A binder for this site on a DUF6265 domain-containing protein from Xanthomonadaceae faces two kinds of chemistry at once. The target's strands and loops expose phenylalanines and valines, which favor nonpolar cover, among arginines and carboxylates, which are costly to remove from water without a polar partner. A helical minibinder of 78 residues has to accommodate both on one small surface.

The target sequence is: MPRLQPLAWMLGSWQRTGLPEGDCGYERWHPDGSGFAGVGARLKDGRLVFEERLRLEADSDGVFYVADVAENTHPVRFRLVAQAGHRAIFENPEHDFPKRIAYRLDGDVLEVSTSGNGREVVFRFRRSSAATLDRGD

The starting binder sequence is: MSKMEQVKETAKELLEKLKEVNEDFYNEFKELYEGFEKKGEPLSYNIMYYLYEKYAPEVSNEILDLRLKLGKLAKEVQ

The two are predicted to dock like this:
Amino acid sequence: MPRLQPLAWMLGSWQRTGLPEGDCGYERWHPDGSGFAGVGARLKDGRLVFEERLRLEADSDGVFYVADVAENTHPVRFRLVAQAGHRAIFENPEHDFPKRIAYRLDGDVLEVSTSGNGREVVFRFRRSSAATLDRGD
Amino acid sequence: MSKMEQVKETAKELLEKLKEVNEDFYNEFKELYEGFEKKGEPLSYNIMYYLYEKYAPEVSNEILDLRLKLGKLAKEVQ
Repeated sequence: MPRLQPLAWMLGSWQRTGLPEGDCGYERWHPDGSGFAGVGARLKDGRLVFEERLRLEADSDGVFYVADVAENTHPVRFRLVAQAGHRAIFENPEHDFPKRIAYRLDGDVLEVSTSGNGREVVFRFRRSSAATLDRGD
Repeated sequence: MSKMEQVKETAKELLEKLKEVNEDFYNEFKELYEGFEKKGEPLSYNIMYYLYEKYAPEVSNEILDLRLKLGKLAKEVQ
């Protein structure tokens, strides 16, 4: 996967930080065939609030971040528009929100900024073990 | 009741609850929802996740239940 190698710093398990007591969240990425596969989830008091399946894919048109959430009828694709060091920016101007997803790794802190139409939500994670799902019990 | 009517009733119930707990959350949800309604479009479930993340400390289990119900109904209208 030479076209995805500049994004290999995203691989691993990430535990969401800054959440209220009783909440947890995670994002995980692993190599899968010709791409990367991932999952993002948020729980409140052990209840699944949000779950998405993620992929990073490369084809003749570019590199794409693909988000597939059960509540959507179709996956949403975001094109990689900038990458340098441990930063990557993905965009889809046609999506309602977000239109832009920016990943940045600084030390062991992964920051993910989602934005569009004057709105922004920033998620922060620390690298963690794969057993983070057991924390909320 | 049609699925669109169910979306509207659930959104109204959520608005009433939000007004009791956080005026900024209420105002932002109301503005976004009314914008989609004027267009004749179902409320984007992506916007609901944005608001949930932005106002996470204010989200009770009751608000969470309404948000999840609204998201499911909005998908069924699409």

All structures here are computed, and every verdict on binding expresses the predicted quality of an interface, untested by experiment. Each step makes one mutation in the incumbent, the best design so far, and is judged against it.

The first step, Y45F in helix 3 of the binder, is predicted to improve binding. The tyrosine lies against the target's V69 and E71, and phenylalanine keeps these neighbors while also reaching target F50. Elsewhere, binder Y52 settles against target R42, and binder N46 loses a hydrogen bond to target D96. Removing the hydroxyl probably lets the ring sit more comfortably in a largely nonpolar patch. F45 is carried forward.

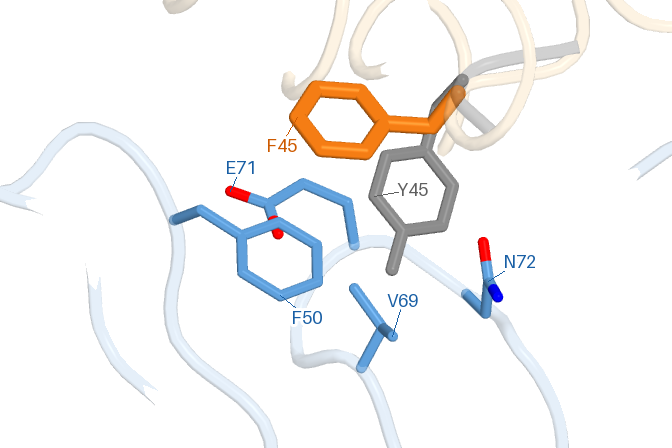
Y45F beside target F50, V69, E71 and N72, with the old side chain in gray, the new one in orange and target residues in blue. These views use one predicted model apiece and draw its polar contacts as dashes; a bond that most other predictions lack is treated as absent in the text.

P57K, further along helix 3, leaves predicted binding about the same. The proline has no steady partner in this model, and the lysine only grazes target P20, although binder N46 regains its bond to target D96. A flexible, charged side chain at the rim may simply stay in water. The incumbent keeps its proline.

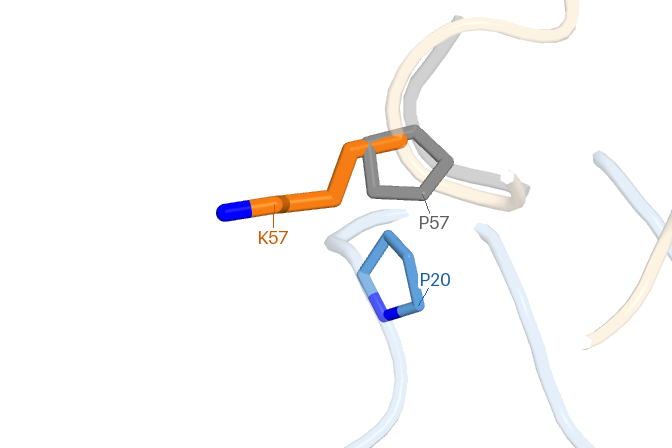
P57K beside target P20.

E53A, also in helix 3, is predicted to impair binding. The glutamate forms salt bridges with target R16 and R42 while resting against target V121 and F123. Alanine retains only the contact with F123, and binder F45, Y52 and L64 each lose some packing. A methyl group is presumably too short to fill this space, and it offers the arginines no polar partner. The mutation is dropped.

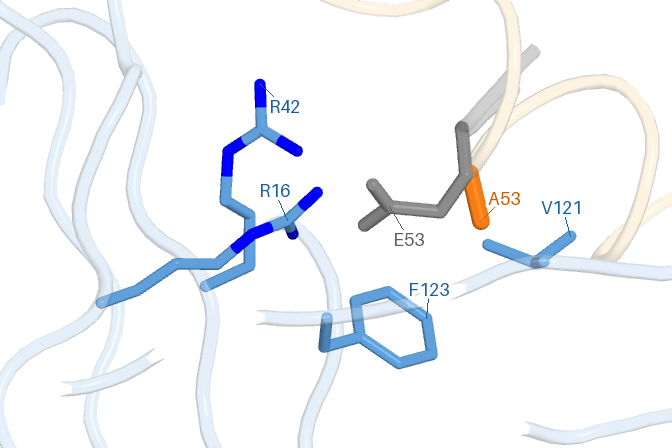
E53A with target R16, R42, V121 and F123.

In the loop before helix 3, the conservative mutation S44T is predicted to impair binding. Serine and threonine both hydrogen-bond to target D96, and threonine adds packing against it, so the contacts do not explain the loss. One possibility is that a branch so close to the backbone suits this loop poorly. Serine stays.

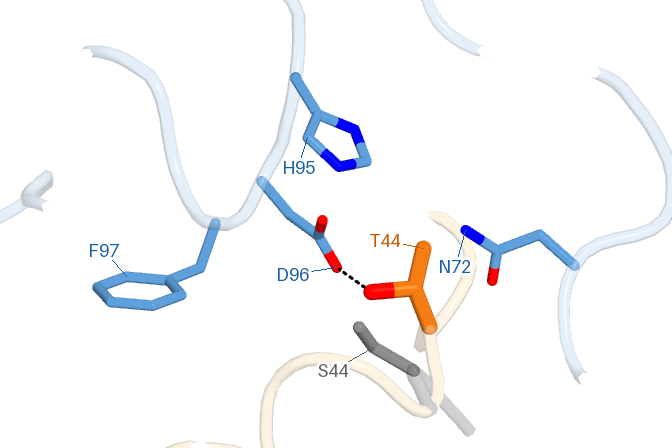
S44T with target N72, H95, D96 and F97.

E53Y is predicted to impair binding severely. The variant yields no reliable bound arrangement, so no contacts can be assigned to the tyrosine. The glutamate it replaces pairs with target R16 and R42, and a bulky, rigid ring is plausibly a poor substitute between those arginines. The incumbent stands.

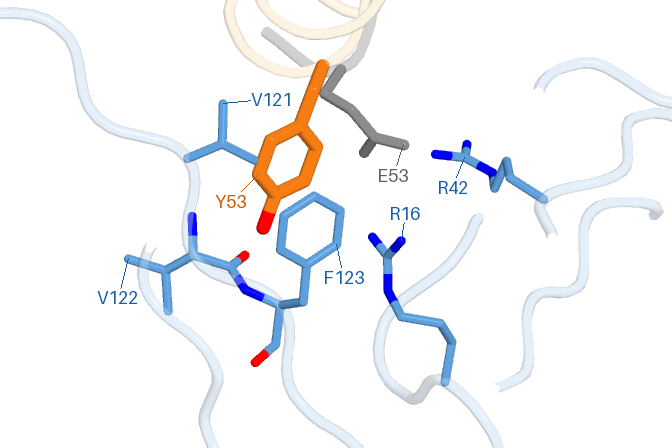
E53Y, with the variant laid onto the earlier design's pose, near target R16, R42, V121 and F123.

The prediction for N46L, near the start of helix 3, is impaired binding. Asparagine hydrogen-bonds to N72 and H95 in the target's loops. Leucine is similar in size but cannot make such bonds, and it lies against target F50 and V69 instead, while binder L32 loses touch with target R119. The added nonpolar contact apparently fails to repay the loss of the amide's bonds, and N46 is retained.

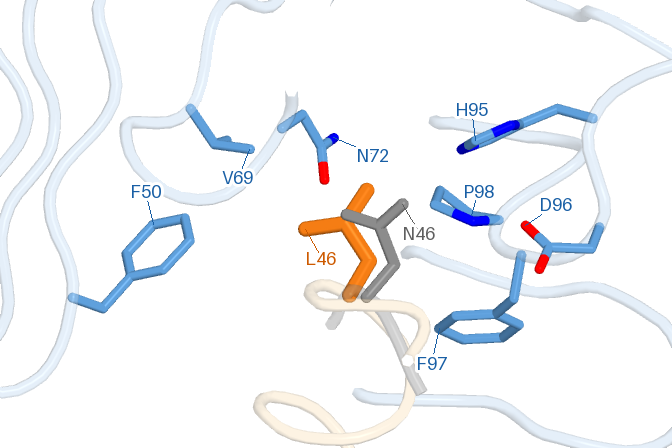
N46L among target F50, V69, N72, H95 and D96.

F36L, in helix 2, is predicted to impair binding. The phenylalanine merely brushes target D96, and leucine has no lasting contact with the target. Binder Y49 loses its packing on target F123, while binder N46 recovers its bond to target D96. With so little direct contact at stake, the ring may matter mainly as support for the binder's own helices. It remains in place.

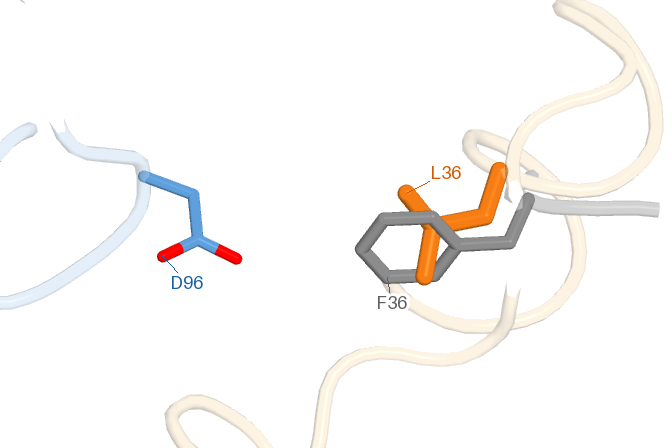
F36L near target D96.

At the neighboring position, E37M is predicted to improve binding. Neither side chain makes steady contact with the target, so any effect is likely indirect. Binder N46 bonds to target D96 again, binder Y49 gains packing on target V49, and binder I47 shifts from target F97 to R119. Meanwhile, binder E28 and L32 lose their hold on that arginine. This mixed exchange gives no clear cause, though methionine may alter how helix 2 sits within the fold. M37 joins F45 in the incumbent.

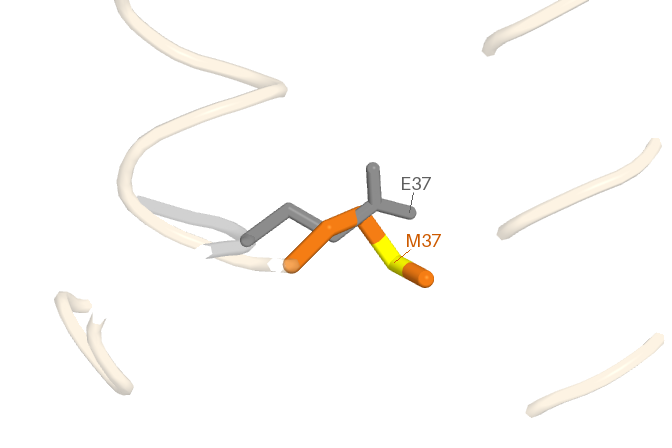
E37M, with no target residue close enough to be drawn.

R67M, in helix 4, is predicted to improve binding. The arginine donates a hydrogen bond to the backbone of target V49, whereas methionine finds no steady partner. The gains appear in helix 2, where binder E28 and E31 form salt bridges with target R119 and binder L32 packs against it. In exchange, binder I47 leaves R119, binder L64 leaves target K44, and binder K75 loses its bond to the backbone of target A70. Removing a positive charge may help on this arginine-rich surface, or the binder may simply seat differently. The variant becomes the incumbent.

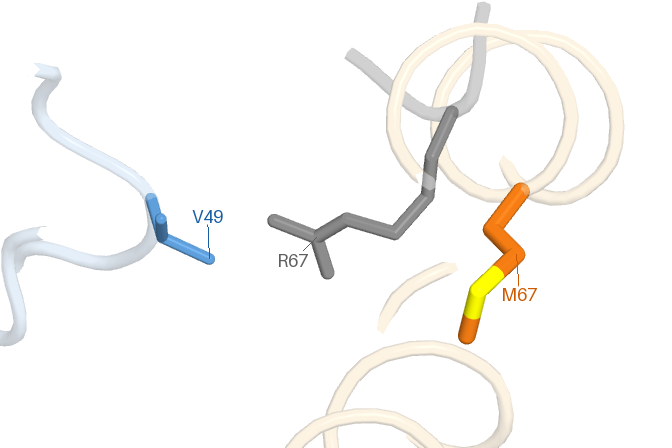
R67M beside target V49.

Back in the loop, S44N makes no appreciable difference to predicted binding. Asparagine preserves the hydrogen bond to target D96. Binder A56 gains contact with target P20, while binder I47 and N61 lose theirs with target F97 and R47, respectively. Tolerance of asparagine suggests that the trouble with threonine lies more in shape than in size. The incumbent keeps S44.

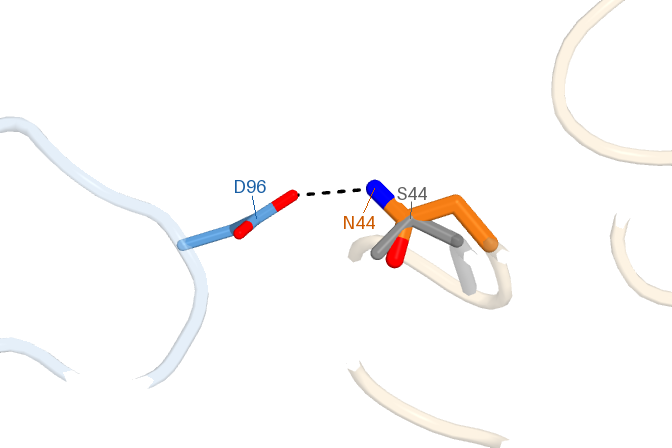
S44N beside target D96.

E53Y, now made in a binder carrying M37 and M67, is predicted to impair binding, though less drastically than before. This time the ring can be placed, lying against target R42, F50, V121 and F123, but the salt bridges to target R16 and R42 are gone. Binder Y49 acquires hydrogen bonds to target E71 and the V49 backbone, while binder F45 loses target F50 and V69, and binder I47 loses target F97. Accommodating the ring seems to cost both polar pairing and packing along helix 3. Glutamate stays.

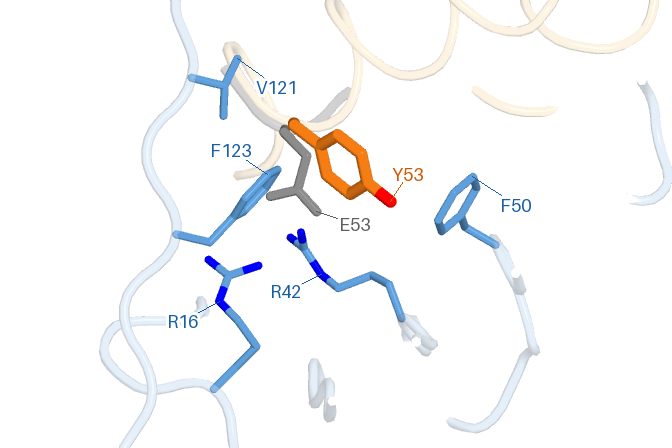
E53Y with target R16, R42, F50, V121 and F123.

Shortening a helix 4 side chain with L64V is predicted to impair binding. Leucine covers target R47 and V49, whereas valine touches target K44 instead. Binder Y49 also loses target V49, and binder N61 no longer bonds to target R47. Leucine's extra reach probably keeps this side of the interface closed, and valine is also less suited to a helix. L64 is kept.

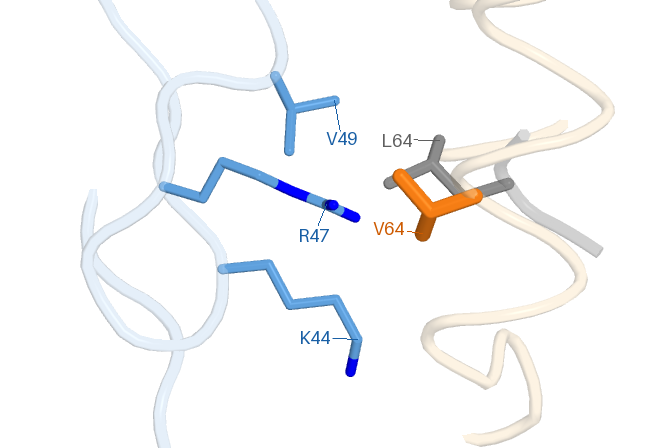
L64V with target K44, R47 and V49.

I47Y, in helix 3, is predicted to impair binding. Isoleucine rests on target F97, while tyrosine extends to target R119, packing against it and forming a hydrogen bond. Binder L32 loses that arginine, and binder N46 trades its bonds to target N72 and D96 for one to the F97 backbone. The larger residue appears to gain its contacts at its neighbors' expense, and it is not adopted.

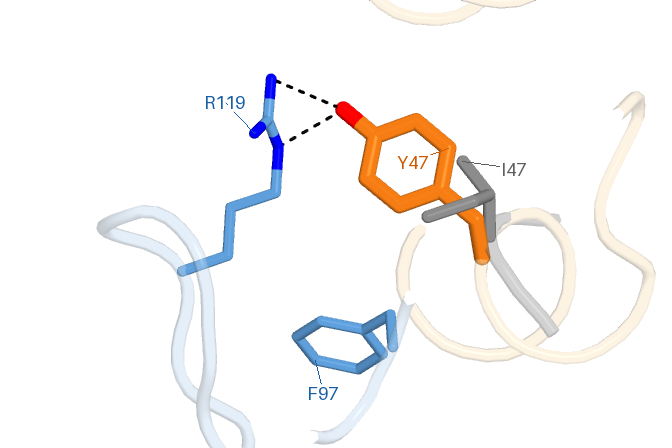
I47Y with target F97 and R119.

With K75Q, near the end of helix 4, predicted binding is essentially unchanged. Lysine only skims target E71, N72 and T73. Glutamine packs on E71 and hydrogen-bonds to its backbone, but a bond at the edge of an interface may be worth little more than the bond to water it replaces. The incumbent retains K75.

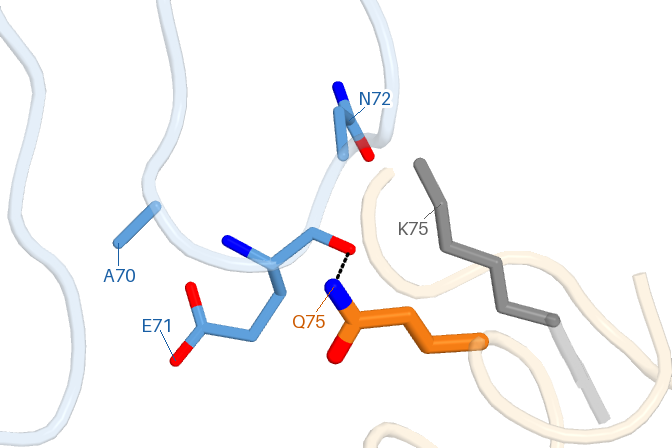
K75Q, with the old binder laid onto the new pose, near target A70, E71 and N72.

Adding an acid to helix 2 through L32E is predicted to impair binding. Leucine lies against target R119, and glutamate makes a salt bridge with it instead. However, binder E28 and E31 both lose their bridges to the same arginine, and binder Y49 loses target F123. The new carboxylate likely competes with nearby acids and repels them, whereas leucine complements them with a nonpolar surface. L32 stays.

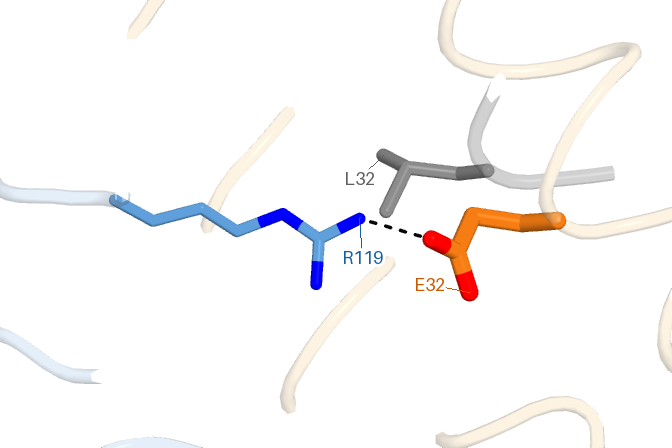
L32E beside target R119.

One helical turn away, E28Y is predicted to impair binding greatly. The glutamate's salt bridge with target R119 gives way to a glancing touch from tyrosine. Binder E31 and L32 lose R119 as well, and in helix 4 binder N61 loses its bond to target R47. These scattered losses suggest that exchanging the acid for a large ring disturbs the seating of the whole binder. The mutation is discarded.

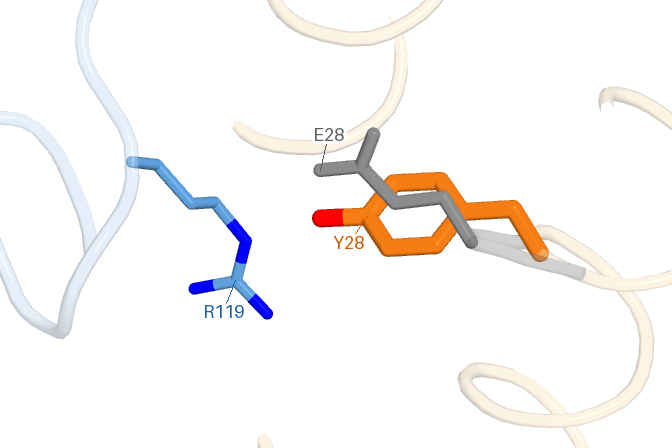
E28Y beside target R119.

Y52E, in helix 3, is predicted to impair binding. Tyrosine hydrogen-bonds to target D23 and spreads across target R42, K44 and V49. Glutamate keeps the V49 contact and forms a salt bridge with R42, but it also brings a negative charge close to D23. Binder Y49 loses its packing on target R42 and F123. Repulsion and the loss of aromatic surface probably outweigh the new ion pair, and Y52 is retained.

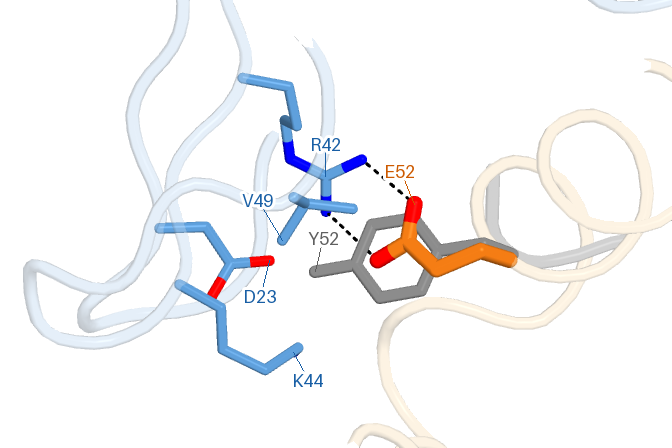
Y52E with target D23, R42, K44 and V49.

E53Q is predicted to leave binding about where it is. Glutamine replaces the salt bridges to target R16 and R42 with hydrogen bonds and still rests on target V121 and F123. Taken with the alanine and tyrosine variants, this suggests that the position needs suitable length and the ability to accept hydrogen bonds more than it needs a formal charge. The incumbent keeps E53.

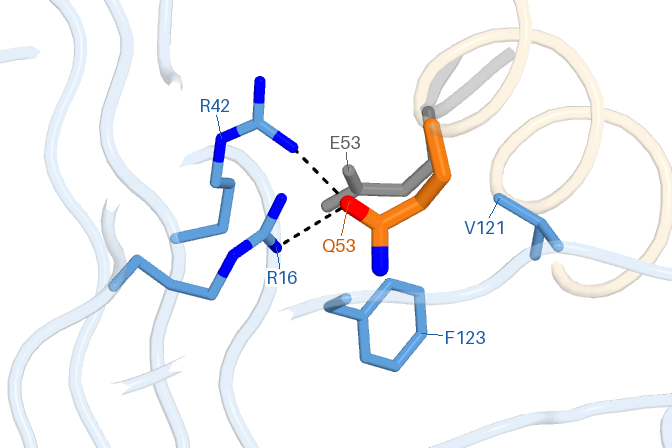
E53Q with target R16, R42, V121 and F123.

For E28V, in helix 2, the prediction is impaired binding. Valine loses the salt bridge to target R119 and makes no steady contact in its place, and binder E31 loses its bridge too. Since both a small and a large uncharged residue fall short here, bulk alone is an unlikely explanation, and the carboxylate itself seems to contribute. E28 remains.

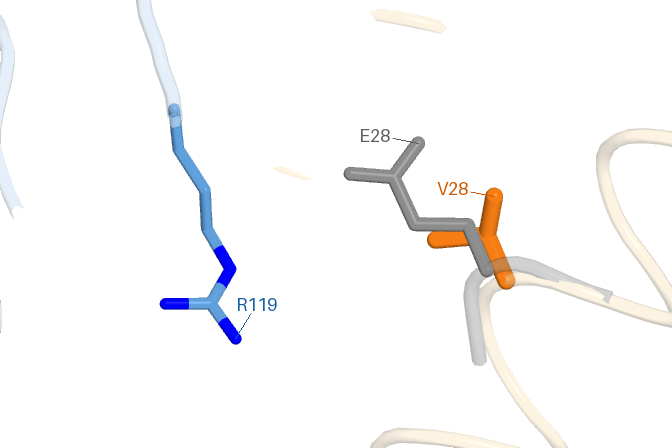
E28V beside target R119.

The best design overall carries Y45F, E37M and R67M. Its interface is modelled with confidence, and together these mutations are predicted to improve binding greatly over the starting design.

Its sequence is: MSKMEQVKETAKELLEKLKEVNEDFYNEFKELYEGFMKKGEPLSFNIMYYLYEKYAPEVSNEILDLMLKLGKLAKEVQ

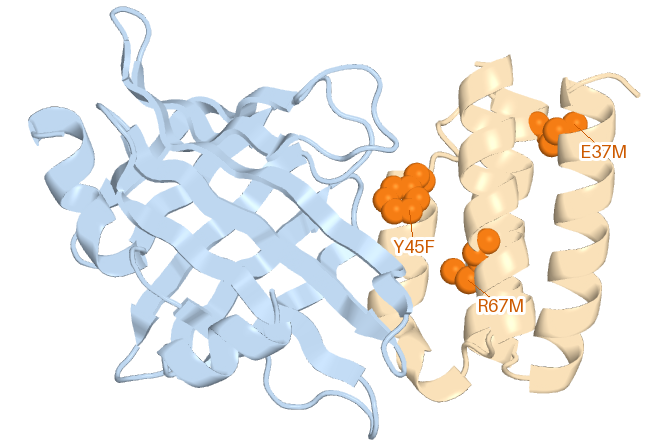
The final complex, with the target in pale blue, the binder in pale orange and the side chains that differ from the start as orange spheres.

The predictions favor a binder whose helix 3 matches the target's mixed chemistry residue by residue. Nonpolar cover comes from binder F45 on target F50 and V69, from a compact I47 on target F97, and from binder Y49 and Y50, whose modelled contacts are untested by mutation. The polar positions favor an amide at 46 for target N72 and D96, a tyrosine at 52 for target D23 and its neighbors, and glutamate or glutamine at 53 for target R16 and R42. In the preceding binder loop, serine or asparagine at 44 serves target D96.

On the flanks, the models favor surrounding target R119 with binder acids at 28 and 31 and a leucine at 32, and meeting target R47 with binder N61, L64 and D65. They also prefer phenylalanine at 36 and methionine at 37 and 67, apparently for indirect reasons. The changes to avoid in the binder are tyrosine at 28, 47 or 53, threonine at 44, shortened side chains at 53 or 64, nonpolar replacements at 28 or 46, and new acids at 32 or 52, where a like charge already lies nearby.